# Nanobody variants against ribosomal protein bL21

The target is the bacterial large ribosomal subunit protein bL21.

Target sequence: MFAVIKTGGKQYRVAPDEVVTVGKIEAEAGQSVTLPVLMLGGDNPKAGAPLVDGASVTVEVVKHTRGDKVIAFKKRRRQNSRRKIGHRQDFTVVRVTSITGA

Starting nanobody, numbered straight along the chain: QVQLVESGGGLVQAGGSLRLSCAASGFTDPIEIMYWYRQAPGKEREWVAAIFIGDGATEYADSVKGRFTISRDNAKNTVYLQMNSLKPEDTAVYYCYVFEDEDYWGQGTQVTVSA

A model of the two together, with the target as the first chain:
Amino acid sequence: MFAVIKTGGKQYRVAPDEVVTVGKIEAEAGQSVTLPVLMLGGDNPKAGAPLVDGASVTVEVVKHTRGDKVIAFKKRRRQNSRRKIGHRQDFTVVRVTSITGA
Amino acid sequence: QVQLVESGGGLVQAGGSLRLSCAASGFTDPIEIMYWYRQAPGKEREWVAAIFIGDGATEYADSVKGRFTISRDNAKNTVYLQMNSLKPEDTAVYYCYVFEDEDYWGQGTQVTVSA
């Protein structure tokens, strides 16, 4: 059984008890966050348009981290990388504590 | 600027096959998941299939599992829906869908399956 959630502008496929690195969530380490579900997979798959009514994912925030530097300098073919010098994205590591199906 | 364009719909007899295409363009961020939905007359739009663009994993609604196959061509930013063993109940307008900052729907392509 898995769910698809959207957070931080991206979609993630998550399973119960999984530890996942996602885009930054505005919550403190140790807090639980309930996220809406775009799709449930497994034995009885469902997807919403856009949300599956009655479904939710609860995650516990483990920690916040920063990503690796982007290697944009090696791809500066068009000089459109002028806005990316030294950027790092903030991430949140979460543990999936439950997936509630519809 | 963002566009999803479906093609490949048509009229087919029960038991027949069709292949739908959805070409995506104008997206500034990489697409993570592409979906097919359909809407039959008088019914709500329902999910059909999804493909995870990064690793190619797929999921299907139970009503089409084993008959439909979603696939991708990342070089063309295109996904396909191969529909085999078509049934009259598969008659619908089929929509390509992407969810990023907002919902993006294609204009739809009609599939009609005659008995």
């Amino acid at each position: 059984m898995f769910a698809v959630i959207k957070t931080g502008g991206k979609q993630y496929r998550v399973a119960p008890d999984e530890v996942v690195t996602v885009g930054k969530i505005e919550a403190e380490a140790g807090q639980s966050v309930t996220l809406p579900v775009l799709m449930l997979g497994g034995d009885n798959p469902k997807a919403g348009a856009p949300l599956v009514d009655g479904a939710s994912v609860t995650v516990e925030v483990v920690k916040h981290t920063r990503g690796d530097k982007v290697i944009a300098f090696k791809k500066r073919r068009r000089q459109n990388s002028r806005r990316k010098i030294g950027h790092r994205q903030d991430f949140t590591v979460v543990r999936v504590t439950s997936i509630t199906g519809a | 600027q963002v566009q999803l364009v479906e093609s490949g719909g048509g009229l087919v007899q029960a038991g027949g096959s069709l292949r739908l295409s959805c070409a995506a363009s104008g997206f500034t961020d990489p697409i993570e998941i592409m979906y097919w939905y359909r809407q039959a007359p008088g019914k709500e739009r329902e999910w059909v299939a999804a493909i995870f663009i990064g690793d190619g994993a797929t999921e299907y609604a139970d009503s089409v599992k084993g008959r439909f196959t979603i696939s991708r061509d990342n070089a063309k930013n295109t996904v396909y829906l191969q529909m085999n063993s078509l049934k009259p109940e598969d008659t619908a307008v089929y929509y390509c869908y992407v969810f990023e900052d907002e919902d993006y729907w294609g204009q739809g392509t009609q599939v009609t399956v005659s008995a």

All structures and changes in binding here come from prediction, not measurement.

## The face near target Met39 and Pro50

Relative to the parent sequence, initially the starting nanobody, alanine 50 to tyrosine makes a poorer predicted binder. Either side chain rests against target Met39, but with tyrosine the binder loses hydrogen bonds to target Lys6 and Gln11, despite new contacts elsewhere. The ring may be too bulky here, and the edit is dropped.

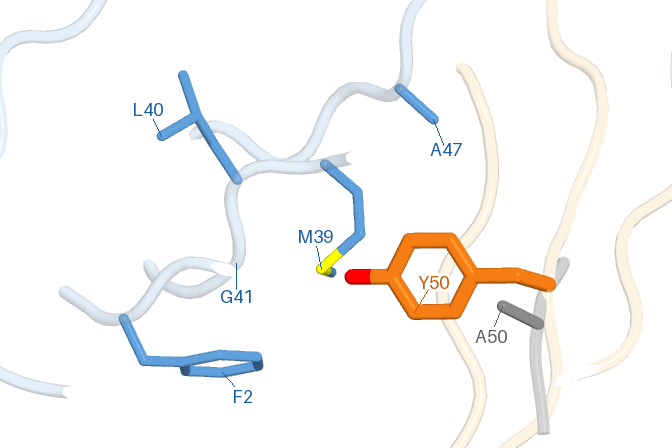
Alanine 50 to tyrosine near target Phe2 and Met39, with the old side chain gray, the new orange and target residues blue. Each close-up shows one of several predicted models, with close polar atoms joined by dashes; a bond that most other predictions lack is treated as absent in the text.

With tyrosine 97 to threonine, predicted binding comes out about equal to the parent's. The CDR3 tyrosine only grazes target Pro50 and threonine makes no lasting contact, so there is probably little to lose. The parent stays.

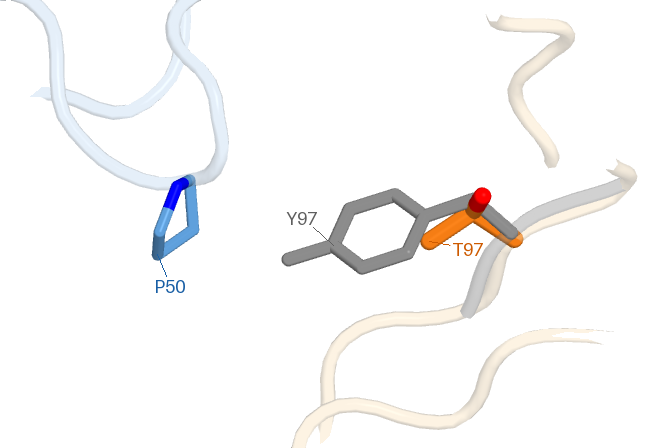
Tyrosine 97 to threonine beside target Pro50.

## The strands bearing target Lys6, Gln11 and Arg13

The next variant combines tyrosine 35 to histidine, phenylalanine 52 to proline, alanine 57 to valine and phenylalanine 99 to serine; its estimated affinity is far lower. In the parent, binder Phe52 covers target Phe2, Val4, Arg13 and Met39, while Phe99 meets target Lys6 and Leu38. Losing both rings could be costly, but no reliable pose emerges to confirm this.

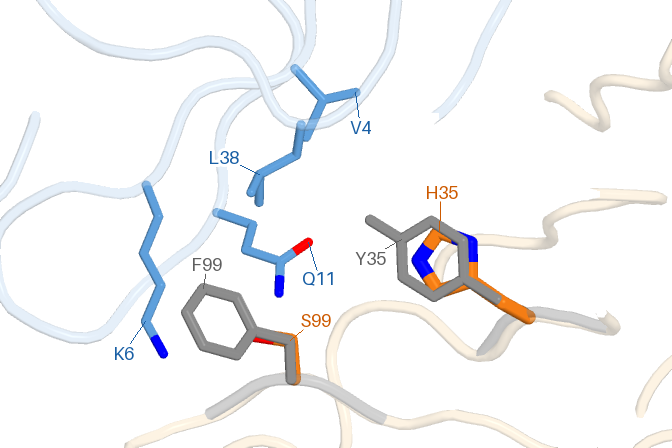
Phenylalanine 99 to serine and tyrosine 35 to histidine, laid onto the parent's pose near target Lys6, Gln11 and Leu38.

Tyrosine 35 to glycine, phenylalanine 52 to leucine, aspartate 55 to glutamine and alanine 57 to valine would together, on this prediction, make binding much weaker. The pose is again uncertain. I suspect the loss of aromatic surface and of the charge that pairs binder Asp55 with target Arg13. Neither this variant nor the previous one is kept.

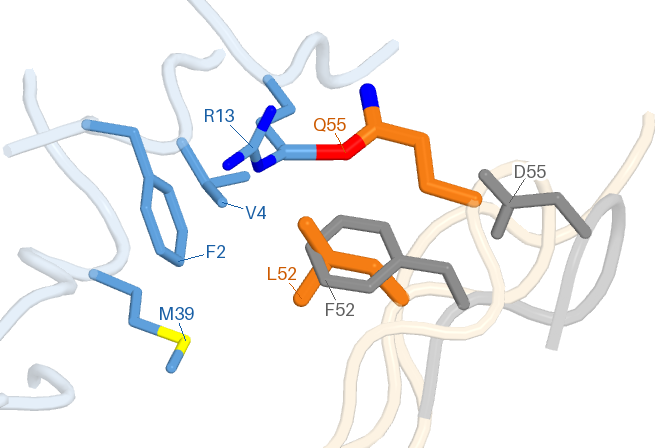
Phenylalanine 52 to leucine and aspartate 55 to glutamine near target Val4, Arg13 and Met39.

Glutamate 32 to alanine, tyrosine 35 to phenylalanine, phenylalanine 52 to threonine and aspartate 101 to asparagine are expected to leave the complex about as stable. Binder Phe35 settles against target Leu38 and Met39, Thr52 hydrogen-bonds to target Arg13, and Asn101 pairs its backbone with target Gly9. These gains may offset the lost Phe52 ring and Glu32 contacts. The parent stays.

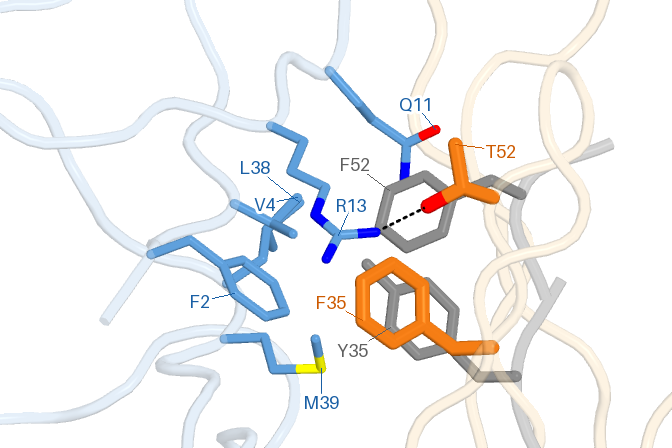
Tyrosine 35 to phenylalanine and phenylalanine 52 to threonine near target Arg13, Leu38 and Met39.

Tyrosine 35 to histidine, alanine 50 to valine, tyrosine 97 to phenylalanine and glutamate 100 to aspartate make an equivalent binder in the model. Binder His35 hydrogen-bonds to target Gln11, Val50 keeps the target Met39 contact, and Phe97 reaches target Leu38 and Pro50. Position 100 trades a backbone hydrogen bond to target Lys6 for a salt bridge to Lys10. The exchanges seem to cancel, and none is kept.

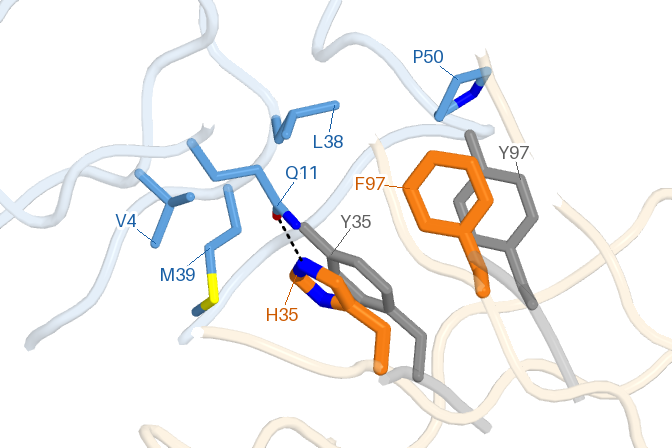
Tyrosine 35 to histidine and tyrosine 97 to phenylalanine near target Gln11, Leu38 and Pro50.

With glutamate 32 to arginine, glutamate 59 to histidine, phenylalanine 99 to threonine and glutamate 100 to glutamine, computed binding comes out stronger. Binder Thr99 adds a hydrogen bond to target Lys6, impossible for a phenyl ring, while holding target Gln11 and Leu38. His59 extends from target Phe2 to Met39, and binder Asp103 now salt-bridges target Lys6. Arg32 sits near the like-charged target Lys10, so not every edit need be helping. This becomes the parent sequence.

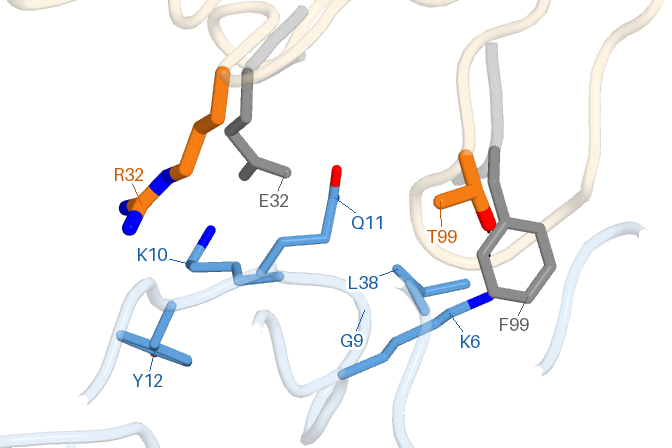
Phenylalanine 99 to threonine and glutamate 32 to arginine near target Lys6, Lys10 and Gln11.

## The patch around target Leu38

The tyrosine 35 to tryptophan variant's affinity is estimated to be higher than the parent's. Tyrosine only brushes its neighbours, whereas the larger indole lies against target Leu38, Met39 and Ala47, probably filling this hydrophobic patch more fully. As a lone edit it earns the credit, and it is carried forward.

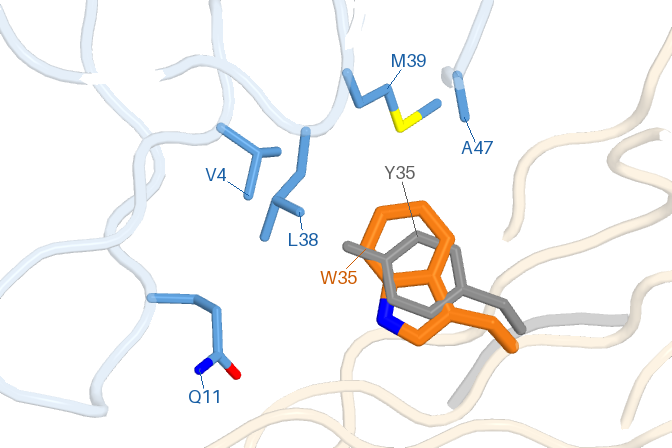
Tyrosine 35 to tryptophan among target Leu38, Met39 and Ala47.

## The loops facing target residues 6 to 13

On this prediction, arginine 32 to tyrosine, phenylalanine 52 to tyrosine, aspartate 55 to proline and aspartate 103 to glutamate would make binding far weaker. Binder Tyr52 gains a hydrogen bond to target Arg13, but Pro55 forfeits the salt bridge there. The pose shifts and binder Trp35 leaves target Met39 and Ala47, losses that plausibly outweigh the gains. The parent stays.

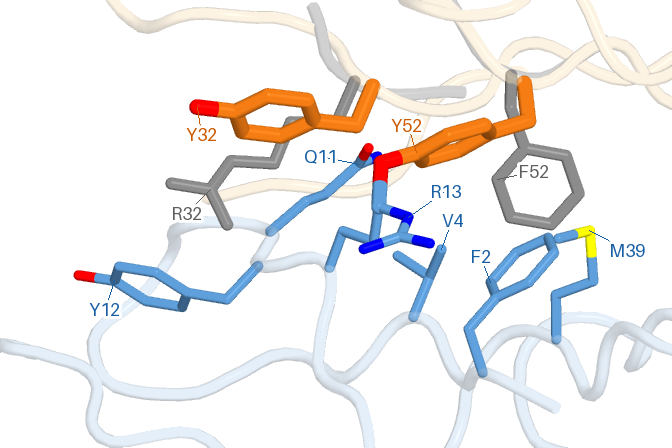
Phenylalanine 52 to tyrosine and arginine 32 to tyrosine near target Gln11 and Arg13, with the old binder laid onto the new pose.

Glycine 56 to aspartate is expected to leave the complex essentially unchanged. Neither residue at this CDR2 position engages the target, so the new charge apparently finds no partner. The edit is not kept.

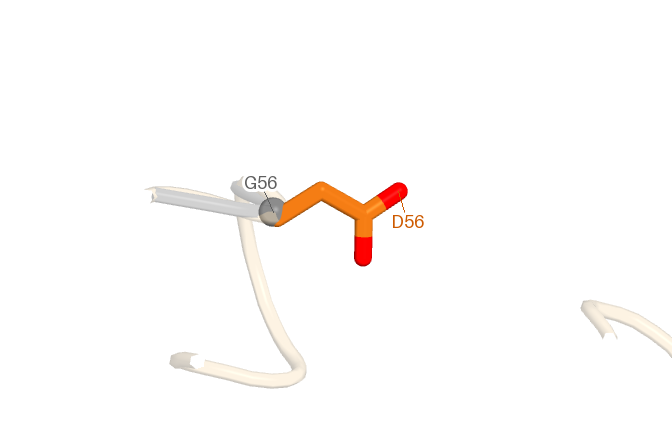
Glycine 56 to aspartate, with no target residue close enough to draw.

Relative to the parent sequence, threonine 99 to serine makes a poorer predicted binder. Serine preserves the hydrogen bonds to target Lys6 and Gln11 but loses the close fit against Gln11. Threonine's methyl group therefore seems to matter, and it stays.

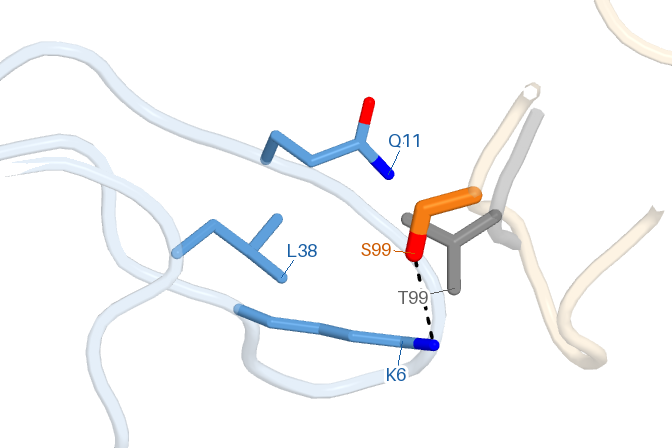
Threonine 99 to serine near target Lys6, Gln11 and Leu38.

With arginine 32 to aspartate, histidine 59 to glutamate, threonine 99 to phenylalanine and glutamine 100 to glycine, modelled binding comes out far weaker. Binder positions 99 and 100 both lose their hydrogen bonds to target Lys6, and Asp32, despite its complementary charge, loses contact with target Lys10. Releasing this strand edge is a likely cause, and the variant is dropped.

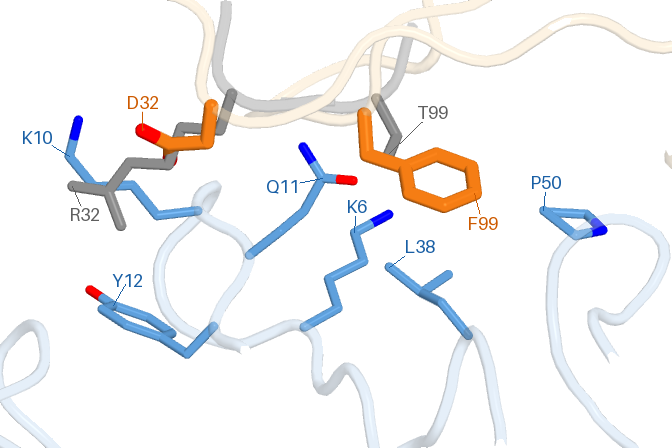
Threonine 99 to phenylalanine and arginine 32 to aspartate near target Lys6, Lys10 and Gln11.

For glycine 54 to isoleucine, alanine 57 to aspartate, tyrosine 97 to phenylalanine and aspartate 101 to leucine, estimated affinity is higher than the parent's. Binder Asp57 joins Asp55 in salt-bridging target Arg13, which alanine scarcely reached, and Leu101 nestles against target Gly9. Phe97 retains the target Pro50 contact, while Ile54 makes no lasting one. The credit cannot be divided, and all four edits enter the parent sequence.

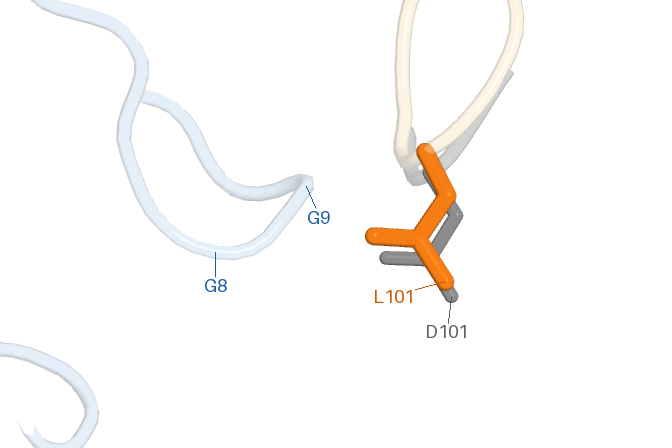
Aspartate 101 to leucine beside target Gly8 and Gly9.

## The flanks at target Arg13 and Pro50

Isoleucine 33 to aspartate, phenylalanine 52 to leucine, aspartate 55 to tyrosine and phenylalanine 97 to isoleucine would, on this prediction, make binding much weaker. Binder Leu52 only skims target Val4, Ile97 loses target Pro50, and Tyr55 replaces the salt bridge to target Arg13 with uncharged contacts. The pose moves and binder Thr99 lets go of target Lys6, suggesting that the damage spreads. The parent stays.

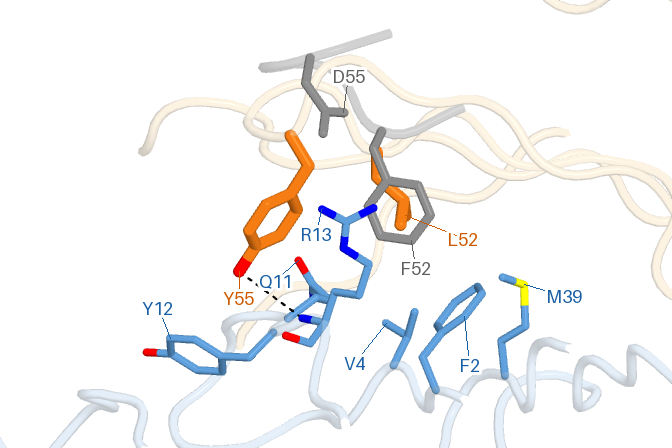
Phenylalanine 52 to leucine and aspartate 55 to tyrosine near target Val4, Tyr12 and Arg13.

Phenylalanine 97 to tyrosine, threonine 99 to phenylalanine, glutamine 100 to arginine and leucine 101 to aspartate are expected to weaken the complex greatly. Binder Tyr97 gains a hydrogen bond to target Gln11, but positions 99 and 100 again lose theirs to target Lys6. Binder Arg100 also approaches target Lys10, where repulsion may add to the cost. These edits are dropped.

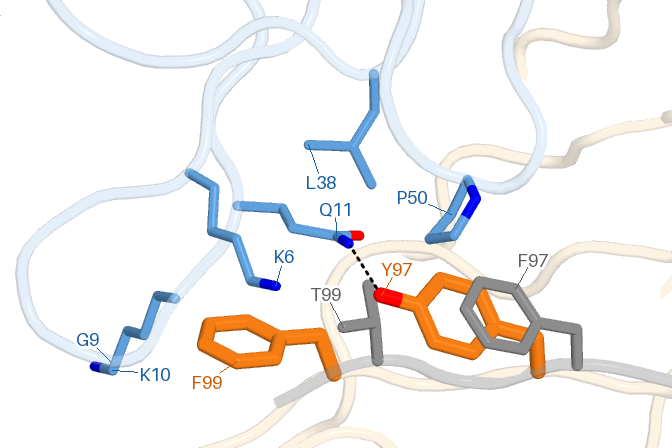
Threonine 99 to phenylalanine and phenylalanine 97 to tyrosine near target Lys6, Gln11 and Pro50.

Against the parent sequence, arginine 32 to histidine, aspartate 55 to glutamate, histidine 59 to glutamine and phenylalanine 97 to glutamine make a far poorer predicted binder. Binder Glu55 touches target Arg13 without a salt bridge, so charge alone seems insufficient. His32 disengages, Gln97 leaves target Pro50, and Thr99 loses target Lys6. A new hydrogen bond from binder Gln59 to the target Gly42 backbone apparently cannot compensate, and the parent stays.

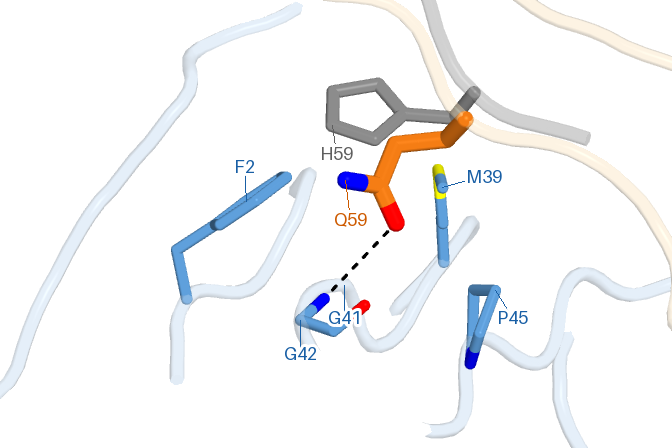
Histidine 59 to glutamine near target Phe2, Met39 and Gly42.

## The rim of CDR1

With proline 30 to glycine, predicted binding comes out about equal to the parent's. Neither residue makes sustained contact with the target, and any added flexibility seems harmless. Proline stays.

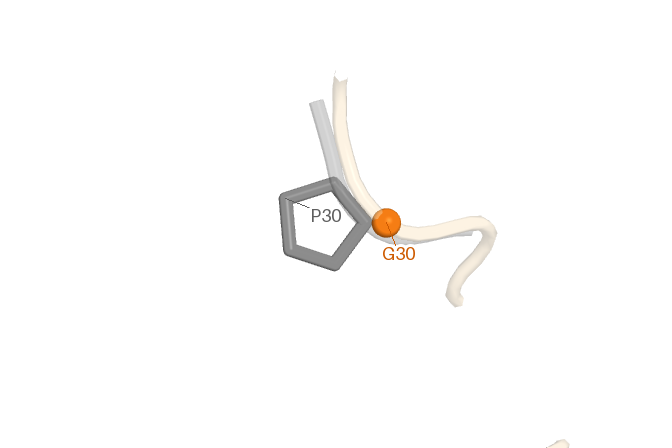
Proline 30 to glycine, with no target residue near enough to show.

## The whole interface

The best design is the parent carrying Arg32, Trp35, Ile54, Asp57, His59, Phe97, Thr99, Gln100 and Leu101. Its predicted binding is far stronger than the starting nanobody's, and its interface is modelled with confidence.

Final sequence: QVQLVESGGGLVQAGGSLRLSCAASGFTDPIRIMWWYRQAPGKEREWVAAIFIIDGDTHYADSVKGRFTISRDNAKNTVYLQMNSLKPEDTAVYYCFVTQLEDYWGQGTQVTVSA

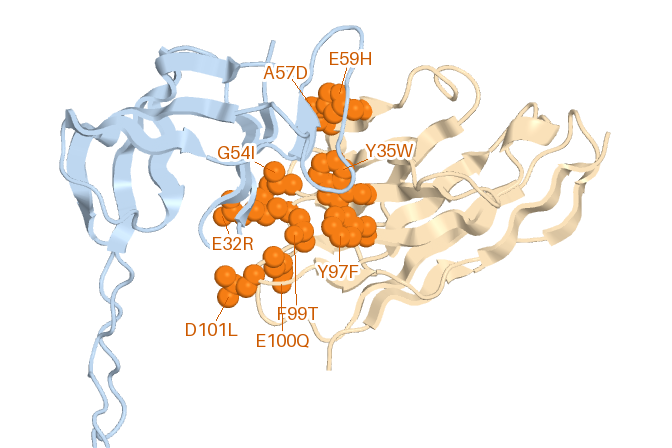
The final complex, with the target pale blue, the binder pale orange and side chains that differ from the start as orange spheres.

The predictions favor a large aromatic at binder position 35, over target Leu38, Met39 and Ala47, and threonine at 99, combining a hydrogen bond to target Lys6 with a snug fit against Gln11. Single edits support both choices.

Combined edits, less conclusively, favor aspartates at binder positions 55 and 57 for target Arg13, with the Gln100 backbone and Asp103 holding target Lys6. Around these, binder Phe52, His59, Phe97 and Leu101 cover nonpolar surface, Arg32 bonds to the target Gln11 backbone, and framework Tyr37 and Trp47 meet the target loop at residues 45 to 48.

The predictions argue against tyrosine at binder position 50 and against serine or a return to phenylalanine at 99. Every variant replacing binder Asp55 also fares much worse, though always alongside other edits. The substitutions tried at binder positions 30 and 56, away from the target, offer no predicted gain.